# A minibinder for a Pradovirus BIG2 domain-containing protein

Target, a BIG2 domain-containing protein from an unclassified Pradovirus: MLKSDFSNYTGLFGRGNYLVRELLALVEHAEKHPQTAAPLETLFNADVSRVQAAITAAKSRAESSGPGGGPLGNPATSLTLAPATASVAVGATTQLTATVVPADADGTTTYVSSDPGVATVSASGLVTGVAEGSATITATRGSKSDTSDITVTAE

Starting binder: DHYSYETLLEVLRSHFAQVLQIVENPSLYTVKDIEQFQKNVLKFKRMVKRSGNEFADFFLERADNMLEILEYLKKQQ

Co-folded model of the target and the binder:
Amino acid sequence: MLKSDFSNYTGLFGRGNYLVRELLALVEHAEKHPQTAAPLETLFNADVSRVQAAITAAKSRAESSGPGGGPLGNPATSLTLAPATASVAVGATTQLTATVVPADADGTTTYVSSDPGVATVSASGLVTGVAEGSATITATRGSKSDTSDITVTAE
Amino acid sequence: DHYSYETLLEVLRSHFAQVLQIVENPSLYTVKDIEQFQKNVLKFKRMVKRSGNEFADFFLERADNMLEILEYLKKQQ
Repeated sequence: MLKSDFSNYTGLFGRGNYLVRELLALVEHAEKHPQTAAPLETLFNADVSRVQAAITAAKSRAESSGPGGGPLGNPATSLTLAPATASVAVGATTQLTATVVPADADGTTTYVSSDPGVATVSASGLVTGVAEGSATITATRGSKSDTSDITVTAE
Repeated sequence: DHYSYETLLEVLRSHFAQVLQIVENPSLYTVKDIEQFQKNVLKFKRMVKRSGNEFADFFLERADNMLEILEYLKKQQ
């Protein structure tokens, strides 16, 4: 499975690099439609840094002579995402708080929504209601994760 | 079903964040997980098509790219 891990990063960062292509498309869109540049930068700024970090990490793993290095130096021992449940109207927002122990644990805290068509979540944990329904937001730091169950109500 | 550019962009970004999470943490996601994310992206395409948004083609192209990435990642499992 080392081969498939290596192939993931090589295929994603080599010829026809899908992540780079996505970033270039955003830039091209902003160049064609300057009014879109500020919203694009605001929403995707952290994602650009994550793509660059992923490329750097993949290069480091490809240059390694053995299995990955030893265990993480300062791994997260817990992550708590609050509140555990929340309700937000369509178009409204609510901020989630991820508490990681130790606070300076390795890695970054990332967020994903189980259904972005119902609720989105920003890189900083800000949830926006999009359409009536339910979605689960998962915060992750290293091997630790926690969830918040979001109910989106009509306006 | 009219969605603003900003709303569609927030939804797009949230889907892209799912893709990045899989790229960064491939061992945390199963084939079934990736298939669910593909379904979510297809639902986003429907949302865009129904939106009447002037940038629909842009969002549809981004959705198609994410589907390609997800298919590649699924095959690497």

Every structure and change in binding described here comes from a computer model's assessment of the interface, not from measurement.

## Along the first and third helices

What happens if we change the binder's serine 14 to aspartate and glutamate 68 to asparagine?

Prediction: The variant is expected to be a weaker binder. Ser14, in the first helix, rests against the target's Pro116 and Thr120, while Glu68, in the third, has no consistent partner. The model cannot place the variant reliably, so its contacts are unknown. A charge may be hard to accommodate beside that proline.

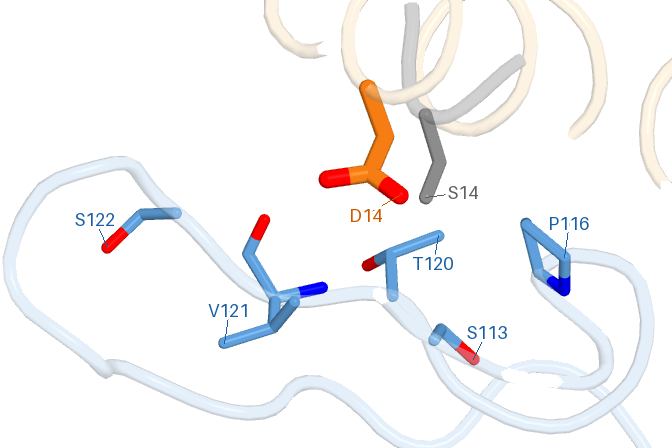
Serine 14 to aspartate near the target's Pro116 and Thr120, with the old side chain gray, the new one orange and target residues blue. Throughout, dashed lines are the polar contacts of just the one model drawn; some don't hold up in repeat predictions, and the text doesn't count them.

What about glutamate 24 to alanine, with arginine 62 to methionine?

Prediction: We expect a weaker binder. Glu24 forms a salt bridge with the target's Arg50, and Arg62 forms one with its Glu22. Neither replacement is charged, which plausibly explains why no dependable binding position emerges.

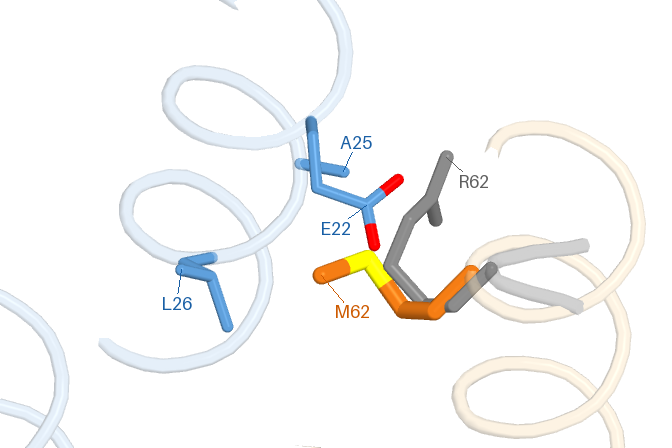
Arginine 62 to methionine, with the target's Glu22, Ala25 and Leu26.

How does the binder fare with leucine 9 to lysine and leucine 73 to alanine?

Prediction: This too should be a weaker binder. Leu9 nestles among the target's Pro39, Leu40, Leu43 and Phe44, whereas Leu73 makes no lasting contact. The variant's placement is uncertain, but burying lysine's charge in that oily patch is the likelier problem.

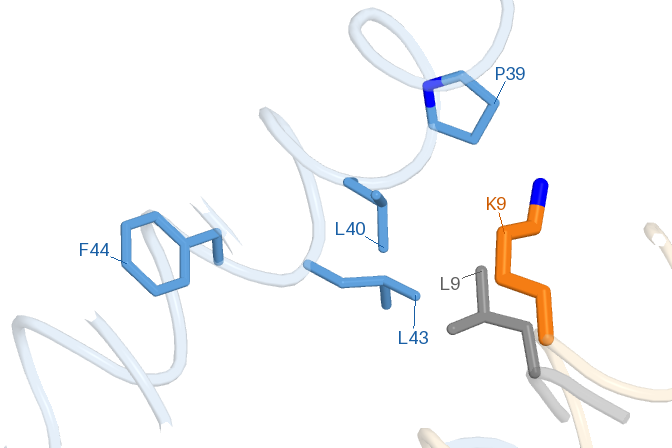
Leucine 9 to lysine, with the target's Pro39, Leu40, Leu43 and Phe44.

At the end of the third helix, what comes of tyrosine 72 to histidine and glutamine 76 to tyrosine?

Prediction: Binding is expected to stay about the same. Tyr72 hydrogen bonds to the backbone of the target's Gly11; His72 instead leans on its Leu12 and Tyr18. Gln76 had no regular partner, and Tyr76 reaches the target's Asn8 and Tyr9. The extra contact brings no clear benefit, and the starting design remains the running best.

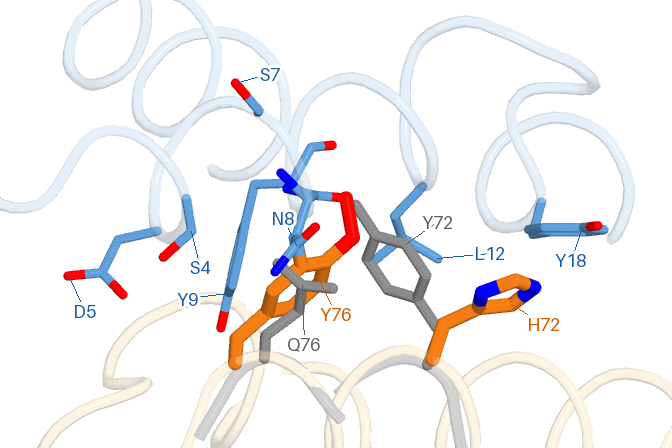
Tyrosine 72 to histidine and glutamine 76 to tyrosine, with the target's Asn8, Tyr9, Leu12 and Tyr18.

## The first helix and the loop beyond it

Suppose we take serine 14 to asparagine and glutamine 21 to asparagine?

Prediction: The result is expected to be a much stronger binder. Asn14 keeps serine's contacts with the target's Pro116 and Thr120 and adds a hydrogen bond to the backbone of its Val121, probably because the neutral amide reaches farther than a hydroxyl. Position 21 trades the target's Thr110 and Val112 for a hydrogen bond to Arg50. Either swap could drive the gain, and both enter the running best.

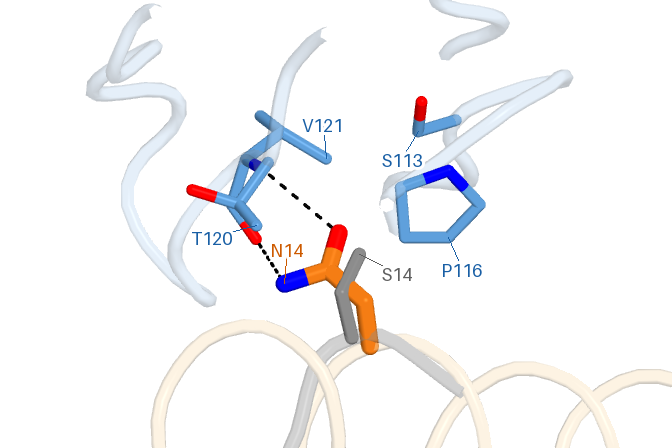
Serine 14 to asparagine, with the target's Pro116, Thr120 and Val121.

On this new background, what follows from leucine 9 to lysine and glutamate 68 to aspartate?

Prediction: A much weaker binder is expected. Glu68 has no stable contact to lose, but Leu9 still occupies the target's hydrophobic patch around Leu43 and Phe44. Both Lys9 variants leave the model unsure where the binder sits, which points toward the lysine.

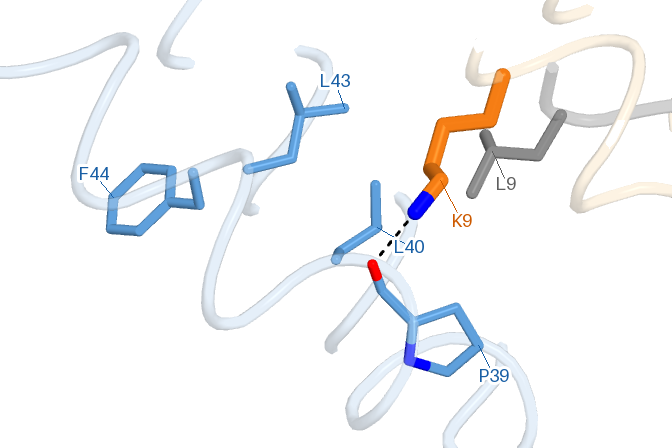
Leucine 9 to lysine, beside the target's Leu40, Leu43 and Phe44.

And if the swaps are leucine 9 to phenylalanine and leucine 12 to tyrosine?

Prediction: This pair is expected to make a far weaker binder. Both leucines lie against the target's Phe44, and no trustworthy arrangement is found with rings in their place. Hydrophobicity alone may not suffice: either ring could be too bulky or the wrong shape.

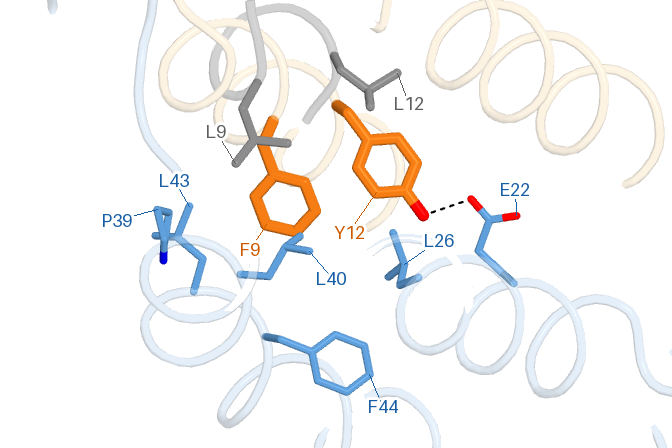
Leucine 9 to phenylalanine and leucine 12 to tyrosine, with the target's Leu40, Leu43 and Phe44.

What do leucine 28 to tyrosine, in the loop, and methionine 47 to serine, in the second helix, do?

Prediction: The model expects a much weaker binder. Leu28 had no steady partner; Tyr28 hydrogen bonds to the target's Asp106 and Asn74 backbone. Met47 grazed the target's Val130, and Ser47 grazes Pro116. The whole binder shifts, and its Glu10 and Val11 leave the target's Thr120 while its Arg13 loses a hydrogen bond to the Val121 backbone. The new bonds apparently do not compensate for this displacement.

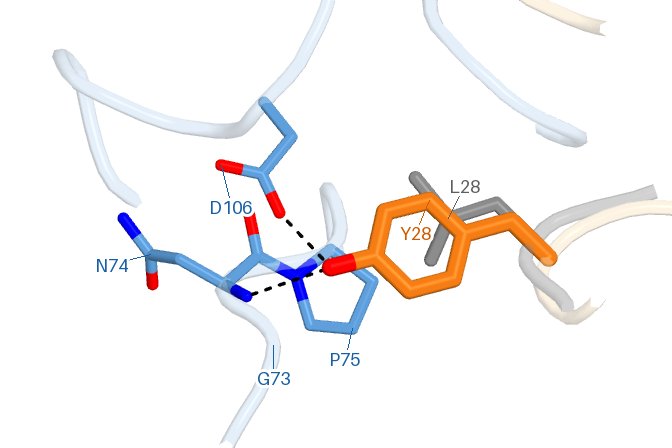
Leucine 28 to tyrosine near the target's Asn74, Pro75 and Asp106, with the old binder laid onto the new pose.

Where do asparagine 14 to serine and glutamate 24 to asparagine leave us?

Prediction: They should leave a weaker binder. Ser14 still meets the target's Pro116 and Thr120 but lacks the hydrogen bond to Val121. Asn24 only brushes the target's Arg50 and Ala54, with the salt bridge gone. This fits a role for Asn14 in the earlier gain, though the lost charge pair could also account for the drop.

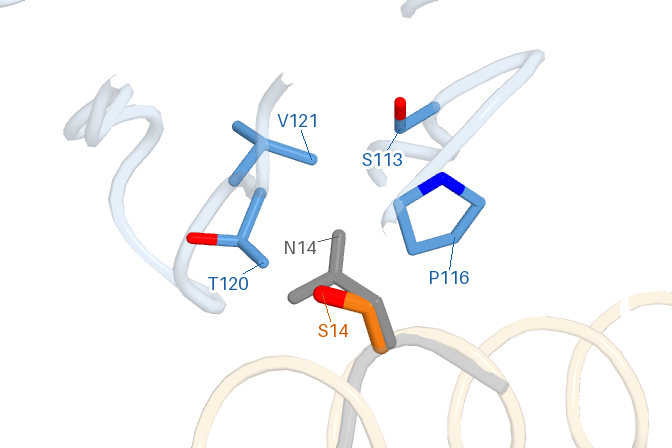
Asparagine 14 to serine, with the target's Pro116, Thr120 and Val121.

## The target's helical face and neighboring strands

What is the effect of glutamate 10 to lysine and phenylalanine 58 to leucine?

Prediction: The design is expected to become a far weaker binder. Glu10 lies between the target's Leu43 and Thr120, and Phe58, in the third helix, covers its Leu26 and His29. The variant cannot be positioned with confidence. A positive charge near the binder's own Arg13 might hurt, as might losing the broad ring.

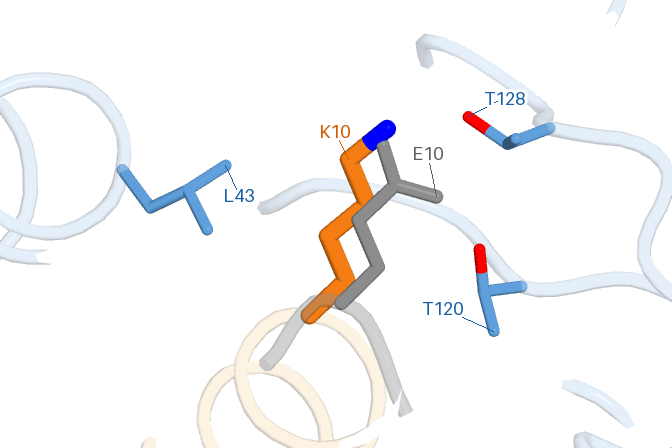
Glutamate 10 to lysine, with the target's Leu43, Thr120 and Thr128.

How about arginine 13 to phenylalanine and methionine 66 to alanine?

Prediction: Expect a much weaker binder. Arg13 forms a salt bridge with the target's Asp47 and hydrogen bonds to its Val121 backbone. Phe13 lies against the target's Leu26, Leu40, Leu43 and Asp47 but can make neither polar link. Position 66 only skims the target's Tyr18 before and after, so losing the arginine is the more probable cause.

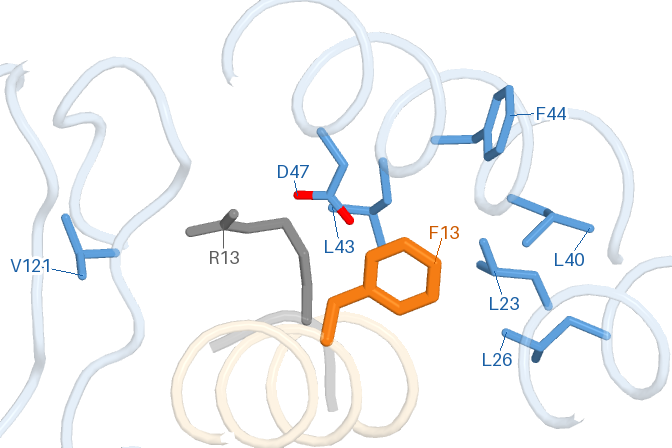
Arginine 13 to phenylalanine, with the target's Leu26, Leu43, Asp47 and Val121.

What if we make glutamate 68 to tryptophan and tyrosine 72 to tryptophan?

Prediction: The outcome is expected to be a far weaker binder. Previously without a firm contact, position 68 now meets the target's Tyr18, while position 72 moves from its Gly14 to Phe13. The binder's Phe16 and Val19 both lose Tyr18, suggesting that the added bulk disrupts more useful packing.

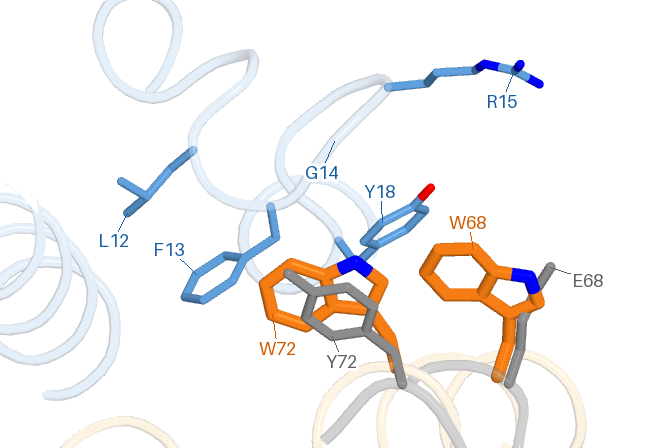
Glutamate 68 to tryptophan and tyrosine 72 to tryptophan, with the target's Phe13, Gly14 and Tyr18.

Back in the first helix, what do glutamate 10 to methionine and valine 11 to isoleucine bring?

Prediction: Together they are expected to give a stronger binder. Met10 retains the target's Leu43 and Thr120 and also reaches Thr128. A flexible, nonpolar chain plausibly suits these methyl-bearing neighbors better than a charged one. Ile11 keeps valine's contact with the target's Pro116 but gives up Thr120. Their contributions cannot be separated, and both join the running best.

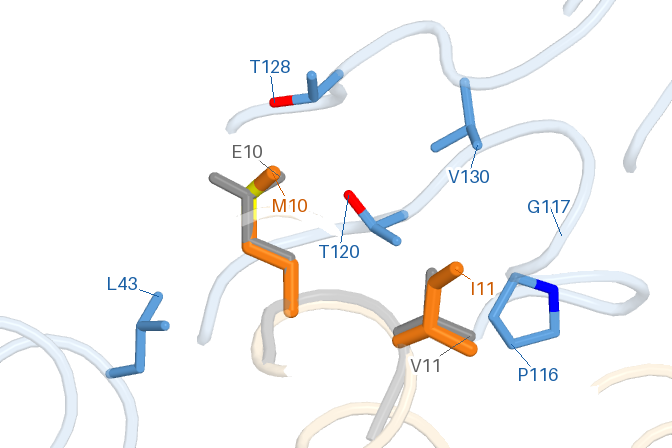
Glutamate 10 to methionine and valine 11 to isoleucine, with the target's Leu43, Pro116, Thr120 and Thr128.

## The first helix and its flanking helices

What becomes of the design with isoleucine 11 to methionine and asparagine 14 to methionine?

Prediction: It is expected to be a much weaker binder. Ile11 and Asn14 both sit against the target's Pro116, and the model finds no convincing placement without them. Methionine cannot reproduce the amide's hydrogen bond to the target's Val121, and the longer chains may crowd the site.

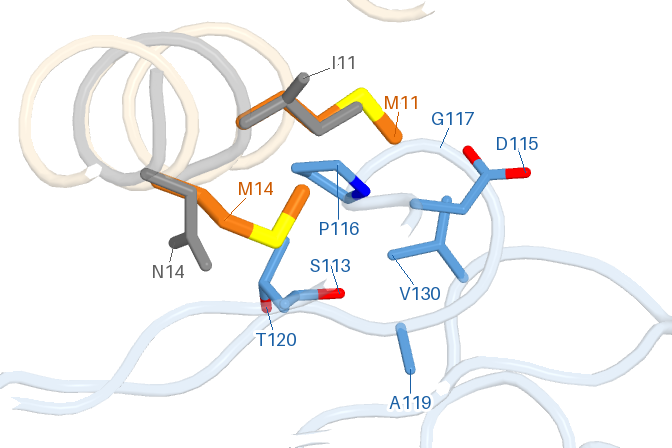
Isoleucine 11 to methionine and asparagine 14 to methionine near the target's Pro116 and Thr120, with the variant laid onto the earlier design's pose.

What should we make of leucine 9 to tyrosine and arginine 62 to glycine?

Prediction: A far weaker binder is the expected result, and its placement is unresolved. Tyrosine brings a ring and a hydroxyl to the target's oily patch at Leu43 and Phe44. Glycine removes the salt bridge to its Glu22 and may loosen the binder's third helix. Either could be responsible.

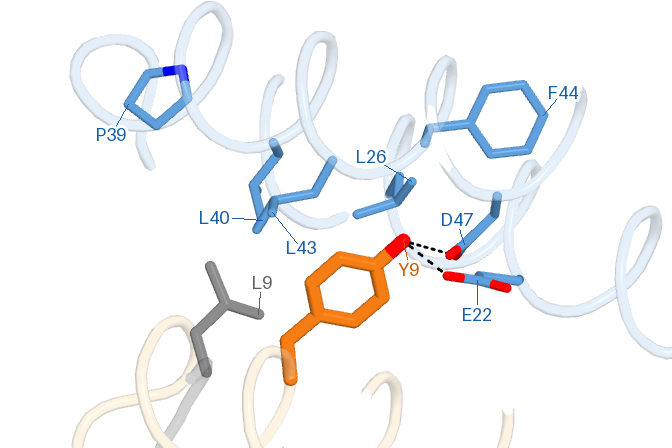
Leucine 9 to tyrosine, with the target's Pro39, Leu40, Leu43 and Phe44.

How does the interface respond to leucine 20 to tryptophan and isoleucine 69 to histidine?

Prediction: The variant should be a stronger binder. Leu20 contacts the target's Leu19, Arg50 and Val51; Trp20 keeps these and extends to Asp47. Its broad ring may cover this mixed nonpolar and charged surface more fully. His69 rests on the target's Tyr18, as isoleucine did. The binder's Arg13 loses its bond to the target's Val121 but keeps its salt bridge. Neither swap is tested alone, and both pass into the running best.

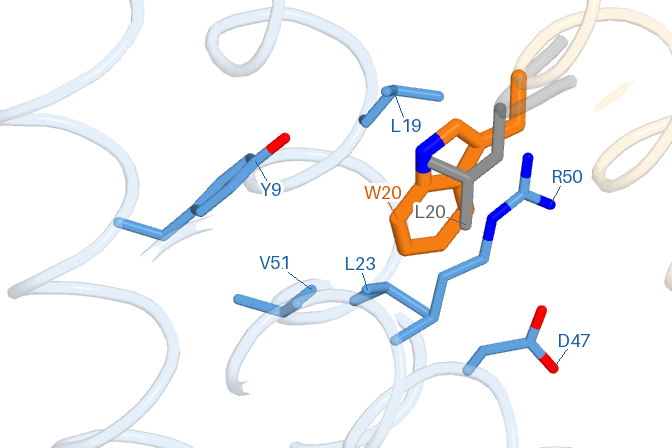
Leucine 20 to tryptophan, with the target's Leu19, Asp47, Arg50 and Val51.

What happens with asparagine 14 to tyrosine and lysine 43 to alanine?

Prediction: We expect a much weaker binder. Tyr14 holds none of asparagine's contacts with the target's Pro116, Thr120 and Val121. In the second helix, Ala43 abandons the salt bridge to the target's Asp115. The binder's Met10 and Ile11 also lose Thr120 and Pro116, respectively, so this side of the interface seems to loosen.

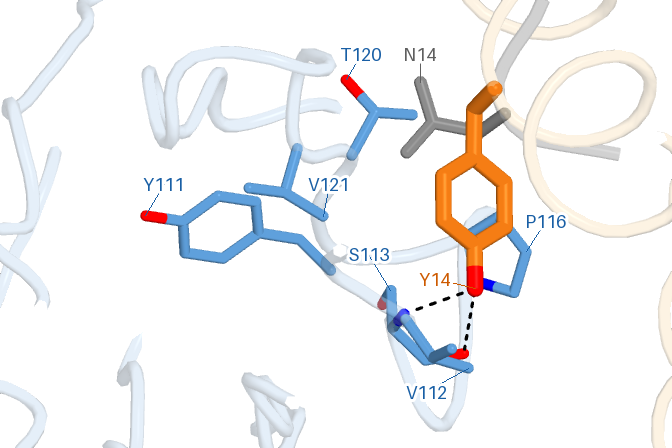
Asparagine 14 to tyrosine, with the target's Pro116, Thr120 and Val121.

## The whole interface

The best design overall carries Met10, Ile11, Asn14, Trp20, Asn21 and His69, and is predicted to be a much stronger binder than the start, with a confidently modelled interface.

Final binder: DHYSYETLLMILRNHFAQVWNIVENPSLYTVKDIEQFQKNVLKFKRMVKRSGNEFADFFLERADNMLEHLEYLKKQQ

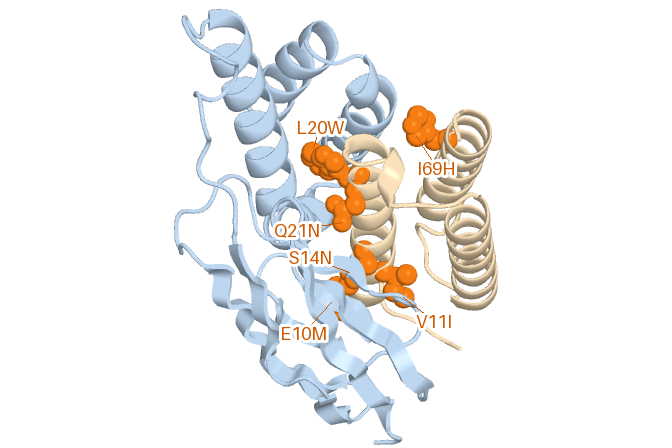
The final complex, with the target pale blue, the binder pale orange and side chains that differ from the start as orange spheres.

What does this target want from a binder? Because the swaps came in pairs, each preference is an inference. The predictions favor a first helix that bridges the target's helices and its Pro116–Val121 stretch. That helix does best with leucine at 9 for the hydrophobic patch, nonpolar chains at 10 and 11, and a compact, neutral amide at 14 for the target's Val121 backbone. Tryptophan at 20 and asparagine at 21 suit the surface around the target's Arg50.

The predictions also favor keeping the binder's salt bridges, from Arg13 to the target's Asp47, Glu24 to Arg50, Lys43 to Asp115 and Arg62 to Glu22, along with its Phe58 over the target's Leu26 and His29. They disfavor lysine or aromatic rings at binder position 9, lysine at 10, negative charge or bulk at 14, and new peripheral contacts that displace the first helix's own.